The target is D-aminoacyl-tRNA deacylase from Smittium.

Target sequence: MRAVVQKVKYACVKVDSKIVGEINNGICALIGFSNEDTEKDSEYMVKRLLNLKLFNSSKGEKTTVSEMGYEVLCVSQFTLFGKTVKGNKPDFHDSMKTETAKTMYKDFLTRLGEAYDHSKIKDGEFGAMMEVDISTDGPLTLQLDSRKIEYL

Starting minibinder sequence: HEFTRTETEGGVTVEVTARDNVLDVLVREGDGYLRFRIRYERPEDAPREFERLMFQLFLLAQELRRN

Predicted complex (target, then binder):
């Protein structure tokens, strides 16, 4: 599981020019899933997102998105499958990958909300063609990889 | 000034256009796309982030195929 994480002053997701998800200060996380991802990968990613010290408190101490009471906007990259555009008779193999990815994304969002605050977690529309507007804070851009430790 | 770079690998295309303090990013595979508009505080931040973001988005777009 990988994420591209950006520190933001504002971010939103639009579908057909309508905002479907929106945050102010926080992080915007673009999430990519692998066929081999498990609950362990989701748990790792949730912990990393919530424990990254990307912010400064009023006392100038390094702190986290959750300690600041800030928001998390999640965007799934699965719009890139393109398979839904070729009609309603999916290849069985490609259909299973899409359904698995959607289930994993929903499970990830649930875990993130349980670990932090469901009201602070925003998302786009899974499988939609999305336009993401980002006003950066910094900038600060990170890539997270749930498999980094396993390849030591 | 404005500049654009396009890279294609494994059926995934990433196109990044830098202009002033903005990156316009298009990630495509087949008929599916994901578009970003990323506004930085300073014009020099956009070209500094350009190469890093392109590489990171390529890795992300191919994560489903990673072994």
């Amino acid at each position: 599981m990988r994420a591209v994480v950006q520190k933001v002053k504002y971010a939103c997701v639009k579908v057909d020019s309508k905002i479907v998800g929106e945050i102010n200060n926080g992080i915007c996380a673009l999430i990519g899933f692998s066929n081999e991802d498990t609950e362990k990968d989701s748990e790792y990613m949730v912990k990393r997102l919530l424990n990254l010290k990307l912010f400064n408190s009023s006392k100038g101490e390094k702190t986290t998105v959750s300690e600041m009471g800030y928001e998390v906007l999640c965007v799934s990259q699965f719009t890139l499958f393109g398979k839904t555009v070729k009609g309603n008779k999916p290849d069985f193999h490609d259909s299973m990958k899409t359904e698995t990815a959607k289930t994993m994304y929903k499970d990830f969002l649930t875990r993130l909300g349980e670990a932090y605050d469901h009201s602070k977690i925003k998302d786009g529309e899974f499988g939609a063609m999305m336009e993401v507007d980002i006003s950066t804070d910094g900038p600060l851009t990170l890539q997270l990889d749930s498999r980094k430790i396993e390849y030591l | 000034h404005e500049f654009t770079r396009t890279e294609t690998e494994g059926g995934v295309t990433v196109e990044v256009t830098a202009r002033d303090n903005v990156l316009d990013v298009l990630v495509r595979e087949g008929d599916g796309y994901l578009r970003f508009r990323i506004r930085y505080e300073r014009p020099e931040d956009a070209p500094r982030e350009f190469e890093r973001l392109m590489f990171q988005l390529f890795l992300l777009a191919q994560e489903l195929r990673r072994n």

All structures and outcomes described here come from computational prediction, not from experiment.

The first step applies p.Glu63Trp to the starting design, the initial reference, and predicted binding is weaker. In the binder's helix, Glu63 forms a salt bridge with the target's Arg2 and a hydrogen bond to its Met1 backbone. Tryptophan covers the same patch but makes neither bond, a loss that apparently outweighs removing a negative charge near the target's Asp37.

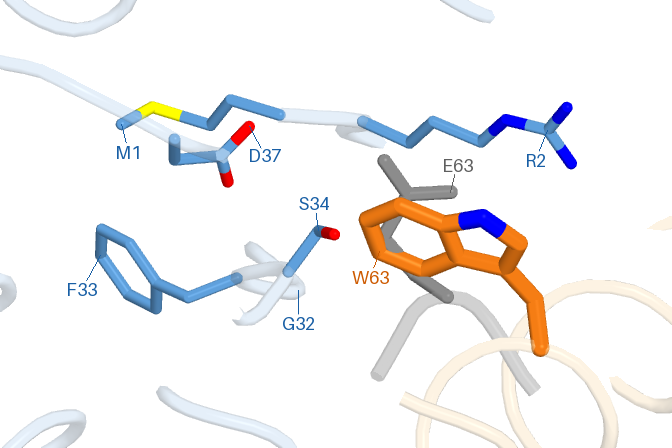
The binder's p.Glu63Trp is shown beside target Met1, Arg2, Ser34 and Asp37, with the old side chain gray, the new one orange and the target's residues blue. Dashes in these pictures mark polar contacts in a single prediction; only those that persist from model to model count as bonds in the text.

With p.Asp45Glu, p.Leu53Tyr and p.Glu63Leu together in the helix, predicted affinity decreases. Glu45 still rests on the target's Pro139, and Tyr53 gains a hydrogen bond to the target's Gln6. Leu63, however, gives up glutamate's polar bonds, making it the likeliest cause.

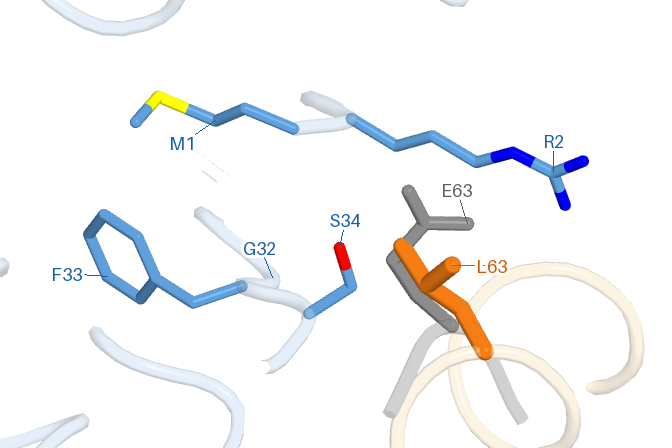
The change p.Glu63Leu is shown with target Met1, Arg2 and Gly32 to Ser34.

After p.Leu64Trp, predicted binding is essentially unchanged. Leucine, near the end of the helix, lies against the target's Phe81, and tryptophan extends this contact to Lys97, Ala101 and Met104. The larger footprint brings no evident benefit, so the reference stays.

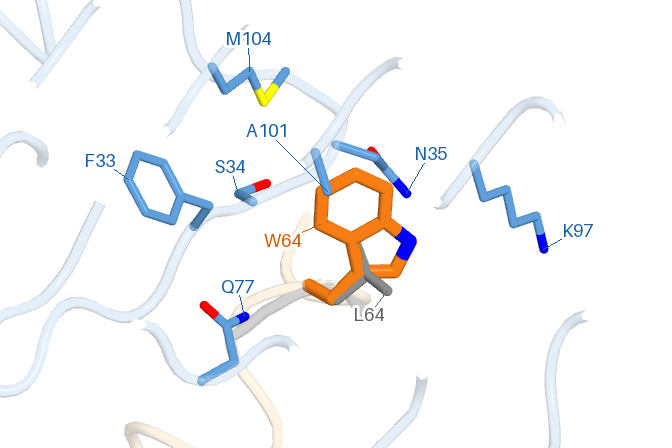
The change p.Leu64Trp is shown with target Asn35, Lys97, Ala101 and Met104.

A design carrying p.Ile38Val, p.Leu60Phe and p.Leu64Thr is expected to be a weaker binder. Val38, in the binder's edge strand, keeps its contact with the target's Ile134, and Phe60 adds the target's Ala3 and Ile31 to leucine's partners. Thr64 hydrogen-bonds to the target's Gln77 but loses the backbone bonds to its Phe33 and Asn35. The loss cannot be assigned to any one change.

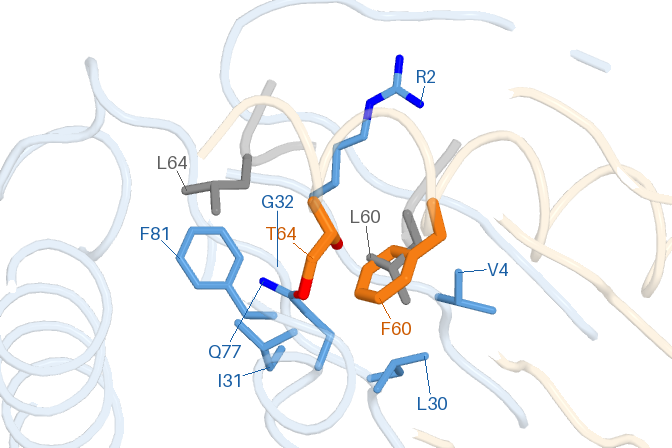
The changes p.Leu60Phe and p.Leu64Thr are shown with target Val4, Leu30, Gln77 and Phe81.

Predicted affinity falls with p.Arg66Tyr. In the binder's tail, Arg66 forms a salt bridge with the target's Asp145, despite lying near its Arg2 and Arg147. Tyrosine settles instead against the target's Asn35 and Lys97, and the binder's Glu63 loses its hold on Met1. The arginine may help to position the end of the helix.

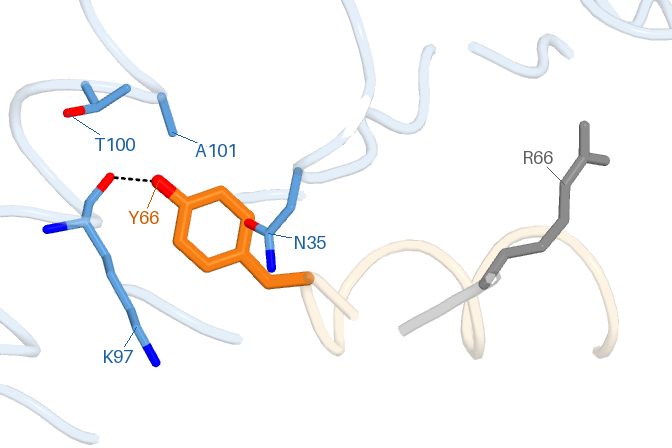
The change p.Arg66Tyr is shown with target Asn35 and Lys97, the old binder being superimposed on the new pose.

The next step combines p.Arg37Lys, p.Ile38Thr and p.Leu59Phe, and predicted binding is greatly reduced. The binder's strand still pairs with the target's Val132 and Ile134, while Phe59 reaches beyond the target's Arg2 to Gln143 and Leu144. Along the helix, however, Glu49 and Leu64 lose their hydrogen bonds to the target. The bulky ring may displace the helix, or the polar Thr38 may suit the target's Ile134 poorly.

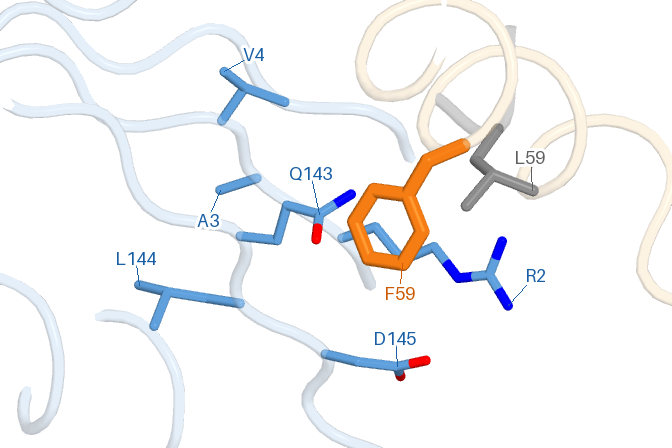
The change p.Leu59Phe is shown with target Arg2, Gln143 and Leu144.

Introducing p.Glu49Asp leaves predicted affinity about the same, and the reference is retained. The shorter acid no longer touches the target's Pro139 but preserves the hydrogen bond to its Thr141, suggesting that the extra length matters little.

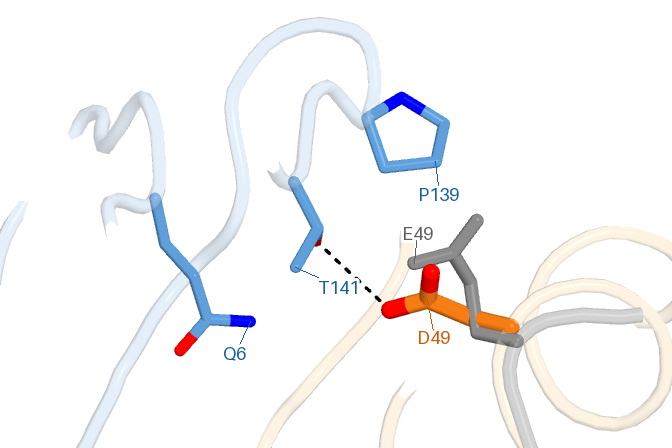
The change p.Glu49Asp is shown with target Pro139 and Thr141.

For p.Ile38Leu, p.Leu59Asp and p.Leu60Lys, predicted binding is weaker. Leu38 adds contacts with the target's Gln6 and Thr136, and Asp59 forms a salt bridge with its Arg2. Lys60, though, abandons the largely nonpolar patch around the target's Val4, Leu30 and Gly32 and brings a positive charge near Arg2, which probably outweighs those gains.

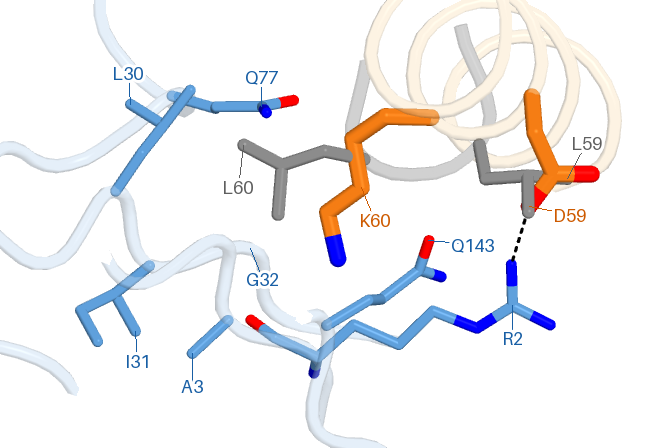
The changes p.Leu60Lys and p.Leu59Asp are shown with target Arg2, Leu30 and Gly32.

Predicted affinity decreases with p.Tyr33Lys, p.Arg35Gln and p.Arg66Leu. The strand changes preserve the contacts with the target's Met129 to Val132, whereas Leu66 makes no lasting contact. Losing the salt bridge to the target's Asp145 is a plausible cause, consistent with the earlier tyrosine.

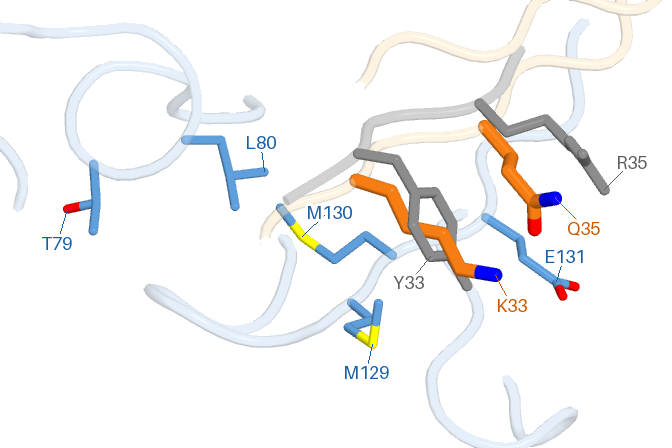
The changes p.Arg35Gln and p.Tyr33Lys are shown with target Met129, Met130 and Glu131.

With p.Leu57Tyr, predicted affinity rises. Leucine at this helix position only grazes the target's Leu30. Tyrosine lies against both Val4 and Leu30 and hydrogen-bonds to the target's Gln6, so it seems to suit a nonpolar surface with a polar edge. This design becomes the reference.

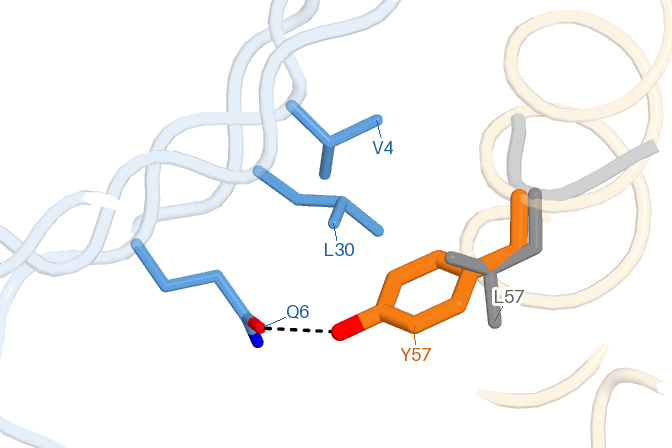
The change p.Leu57Tyr is shown with target Val4, Gln6 and Leu30.

When p.Gln56Phe, p.Leu59Ala and p.Leu60Phe are added, predicted binding is improved. Gln56 contacted only the target's Gln143, whereas Phe56 spans Val4 and Thr141 to Gln143, although a backbone hydrogen bond is lost. Ala59 still touches the target's Arg2, and Phe60 moves off Arg2 and Val4 to cover Leu30 to Gly32, Ser76 and Gln77. The rings may fill this surface jointly, but Phe60 also appeared in a design predicted to be weaker, so credit belongs to the combination. All three changes enter the reference.

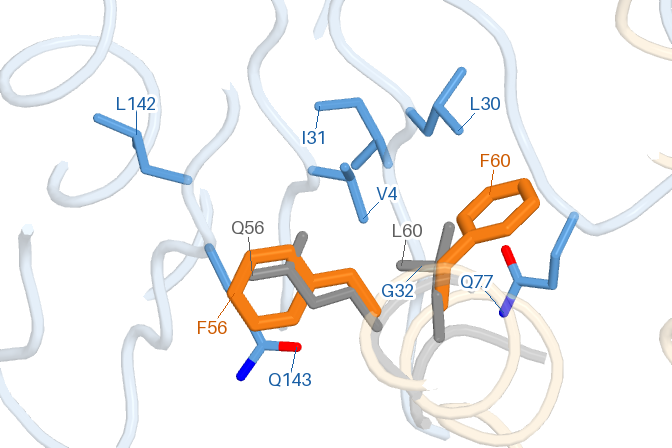
The changes p.Leu60Phe and p.Gln56Phe are shown with target Val4, Leu30, Gln77 and Gln143.

Against this reference, p.Leu34Pro, p.Glu63Trp and p.Asn67Gln give a design expected to be a weaker binder. Pro34 scarcely reaches the target's Thr79 and Met130, which leucine covered, and proline generally disturbs strands. Trp63 again forfeits glutamate's polar bonds. The terminal Gln67 trades a hydrogen bond with the target's Arg147 for bonds with Ser34 and Asn35, evidently without compensating.

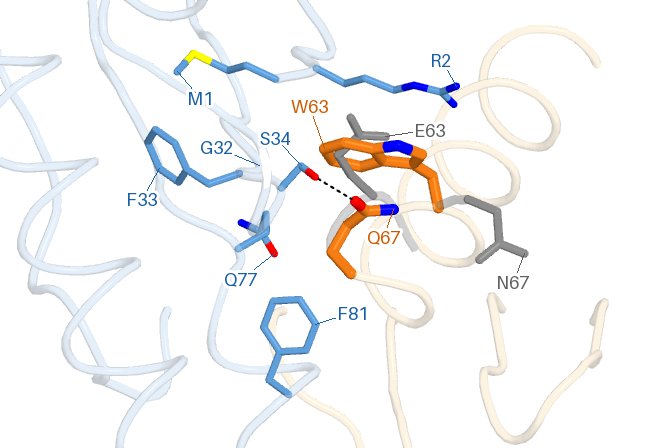
The changes p.Glu63Trp and p.Asn67Gln are shown with target Met1, Arg2 and Ser34.

Predicted affinity falls sharply with p.Arg52Ile. Arg52 reaches from the helix to hydrogen-bond with the backbone of the target's Thr141, which isoleucine can only touch. Farther along, the binder's Glu63 loses its bond to the target's Met1, suggesting that the arginine helps to seat the whole helix.

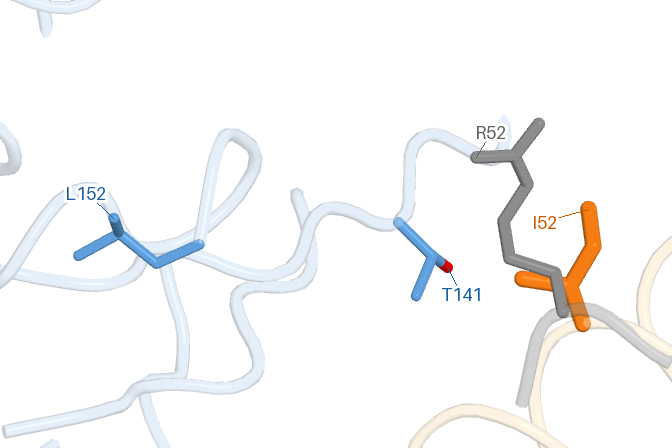
The change p.Arg52Ile is shown with target Thr141 and Leu152.

Following p.Val25Ile, p.Leu34Pro and p.Phe56Ala, predicted binding is reduced. Binder position 25 stays clear of the target, and Pro34 here retains contact with the target's Thr79 and Met130. Ala56 keeps only Gln143 among the ring's target partners, and the binder shifts its pose. Both the lost ring and the strand proline may contribute.

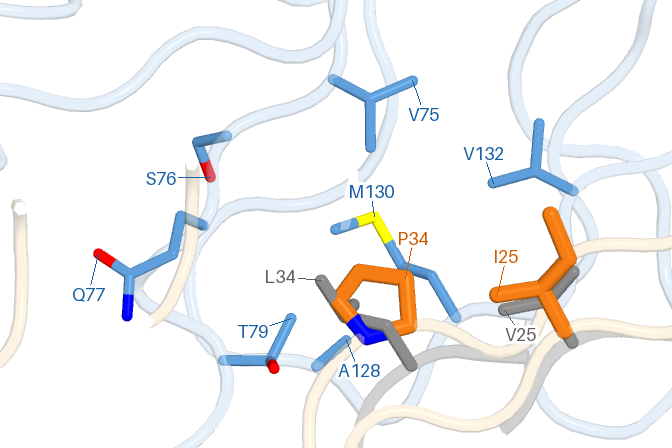
The changes p.Leu34Pro and p.Val25Ile are shown with target Val75, Thr79 and Met130.

A step with p.Arg39Ile, p.Phe60Met and p.Glu63Asp makes predicted binding much weaker. Ile39 maintains the strand's backbone bonds, but Met60 loses the target's Leu30, Ile31 and Ser76. Asp63 keeps the salt bridge to the target's Arg2 yet no longer reaches Met1 or Gly32 to Ser34. Charge alone may therefore be insufficient at position 63, although the changes are not tested separately.

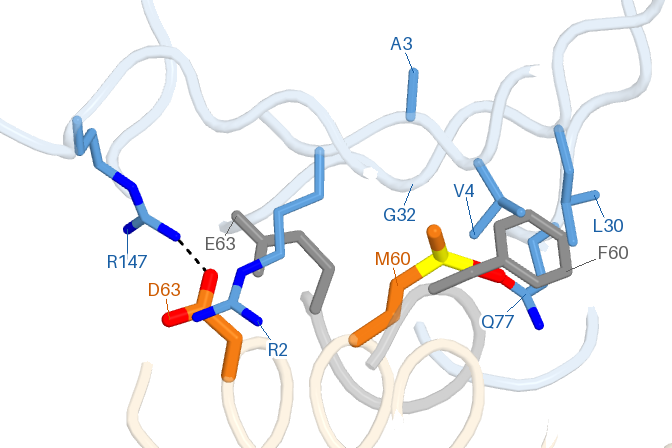
The changes p.Phe60Met and p.Glu63Asp are shown with target Arg2, Val4, Leu30 and Gln77.

With p.Gly30Tyr, predicted affinity decreases. This binder loop position had no lasting contact and now touches the target's Thr84, which does not explain the result. The turn may depend on glycine's backbone freedom.

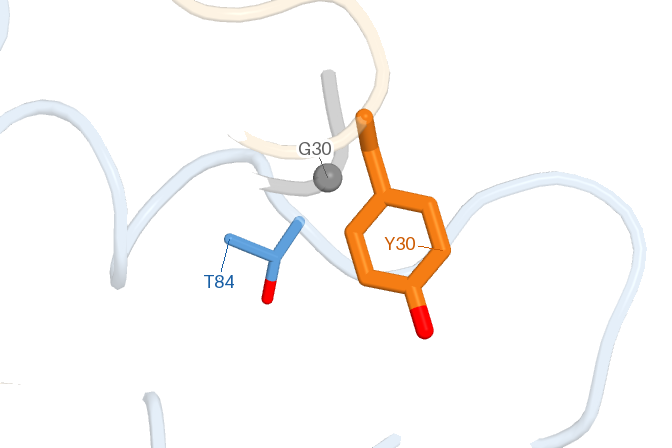
The change p.Gly30Tyr is shown with target Thr84.

Together, p.Arg28Met, p.Leu34Ile and p.Asn67His yield a design expected to be a much weaker binder. Met28 loses arginine's faint contact with the target's Leu80, Ile34 keeps the target's Met130 but not Thr79, and His67 loses the backbone bond to the target's Arg147. These modest losses do not readily account for so large an effect.

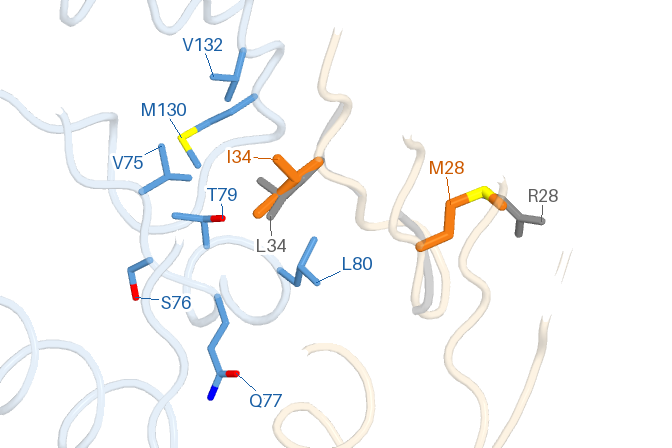
The changes p.Leu34Ile and p.Arg28Met are shown with target Thr79, Leu80 and Met130.

The best design overall thus carries p.Gln56Phe, p.Leu57Tyr, p.Leu59Ala and p.Leu60Phe. Its interface is confidently modelled, and its predicted binding is stronger than that of the starting design.

Final sequence: HEFTRTETEGGVTVEVTARDNVLDVLVREGDGYLRFRIRYERPEDAPREFERLMFFYFAFAQELRRN

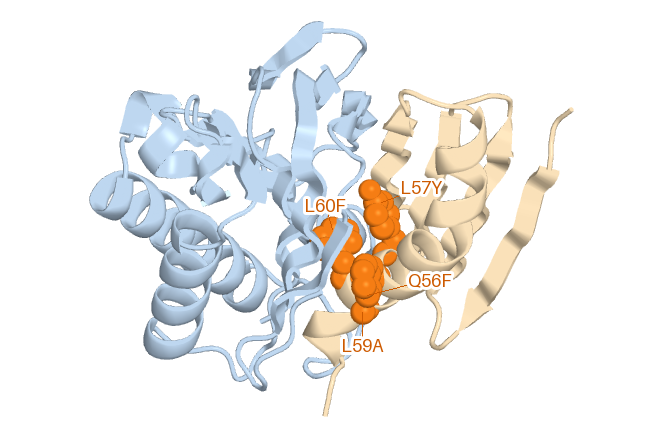
The final complex is shown with the target pale blue, the binder pale orange and the side chains that differ from the start as orange spheres.

For this target, the predictions favor an edge strand whose residues 35, 37 and 39 pair with the target's Met130 to Thr136, with nonpolar side chains at 34, 36 and 38. Beside it, they favor a helix presenting aromatic rings to the surface around the target's Val4 and Leu30. Tyr57, which also reaches the target's Gln6, is supported on its own, while Phe56 and Phe60 are supported together with the small Ala59.

Long, charged side chains are preferred around this core: Arg52 for the target's Thr141 backbone, Glu63 for its Met1 and Arg2, and Arg66 for its Asp145. Binder position 49 tolerates a shorter acid and position 64 a larger ring, without predicted gain. The predictions argue against nonpolar or aromatic replacements at 52, 63 and 66 and against tyrosine in place of Gly30. Less directly, since these changes come only in combination, they discourage proline at 34, alanine at 56 and lysine at 60.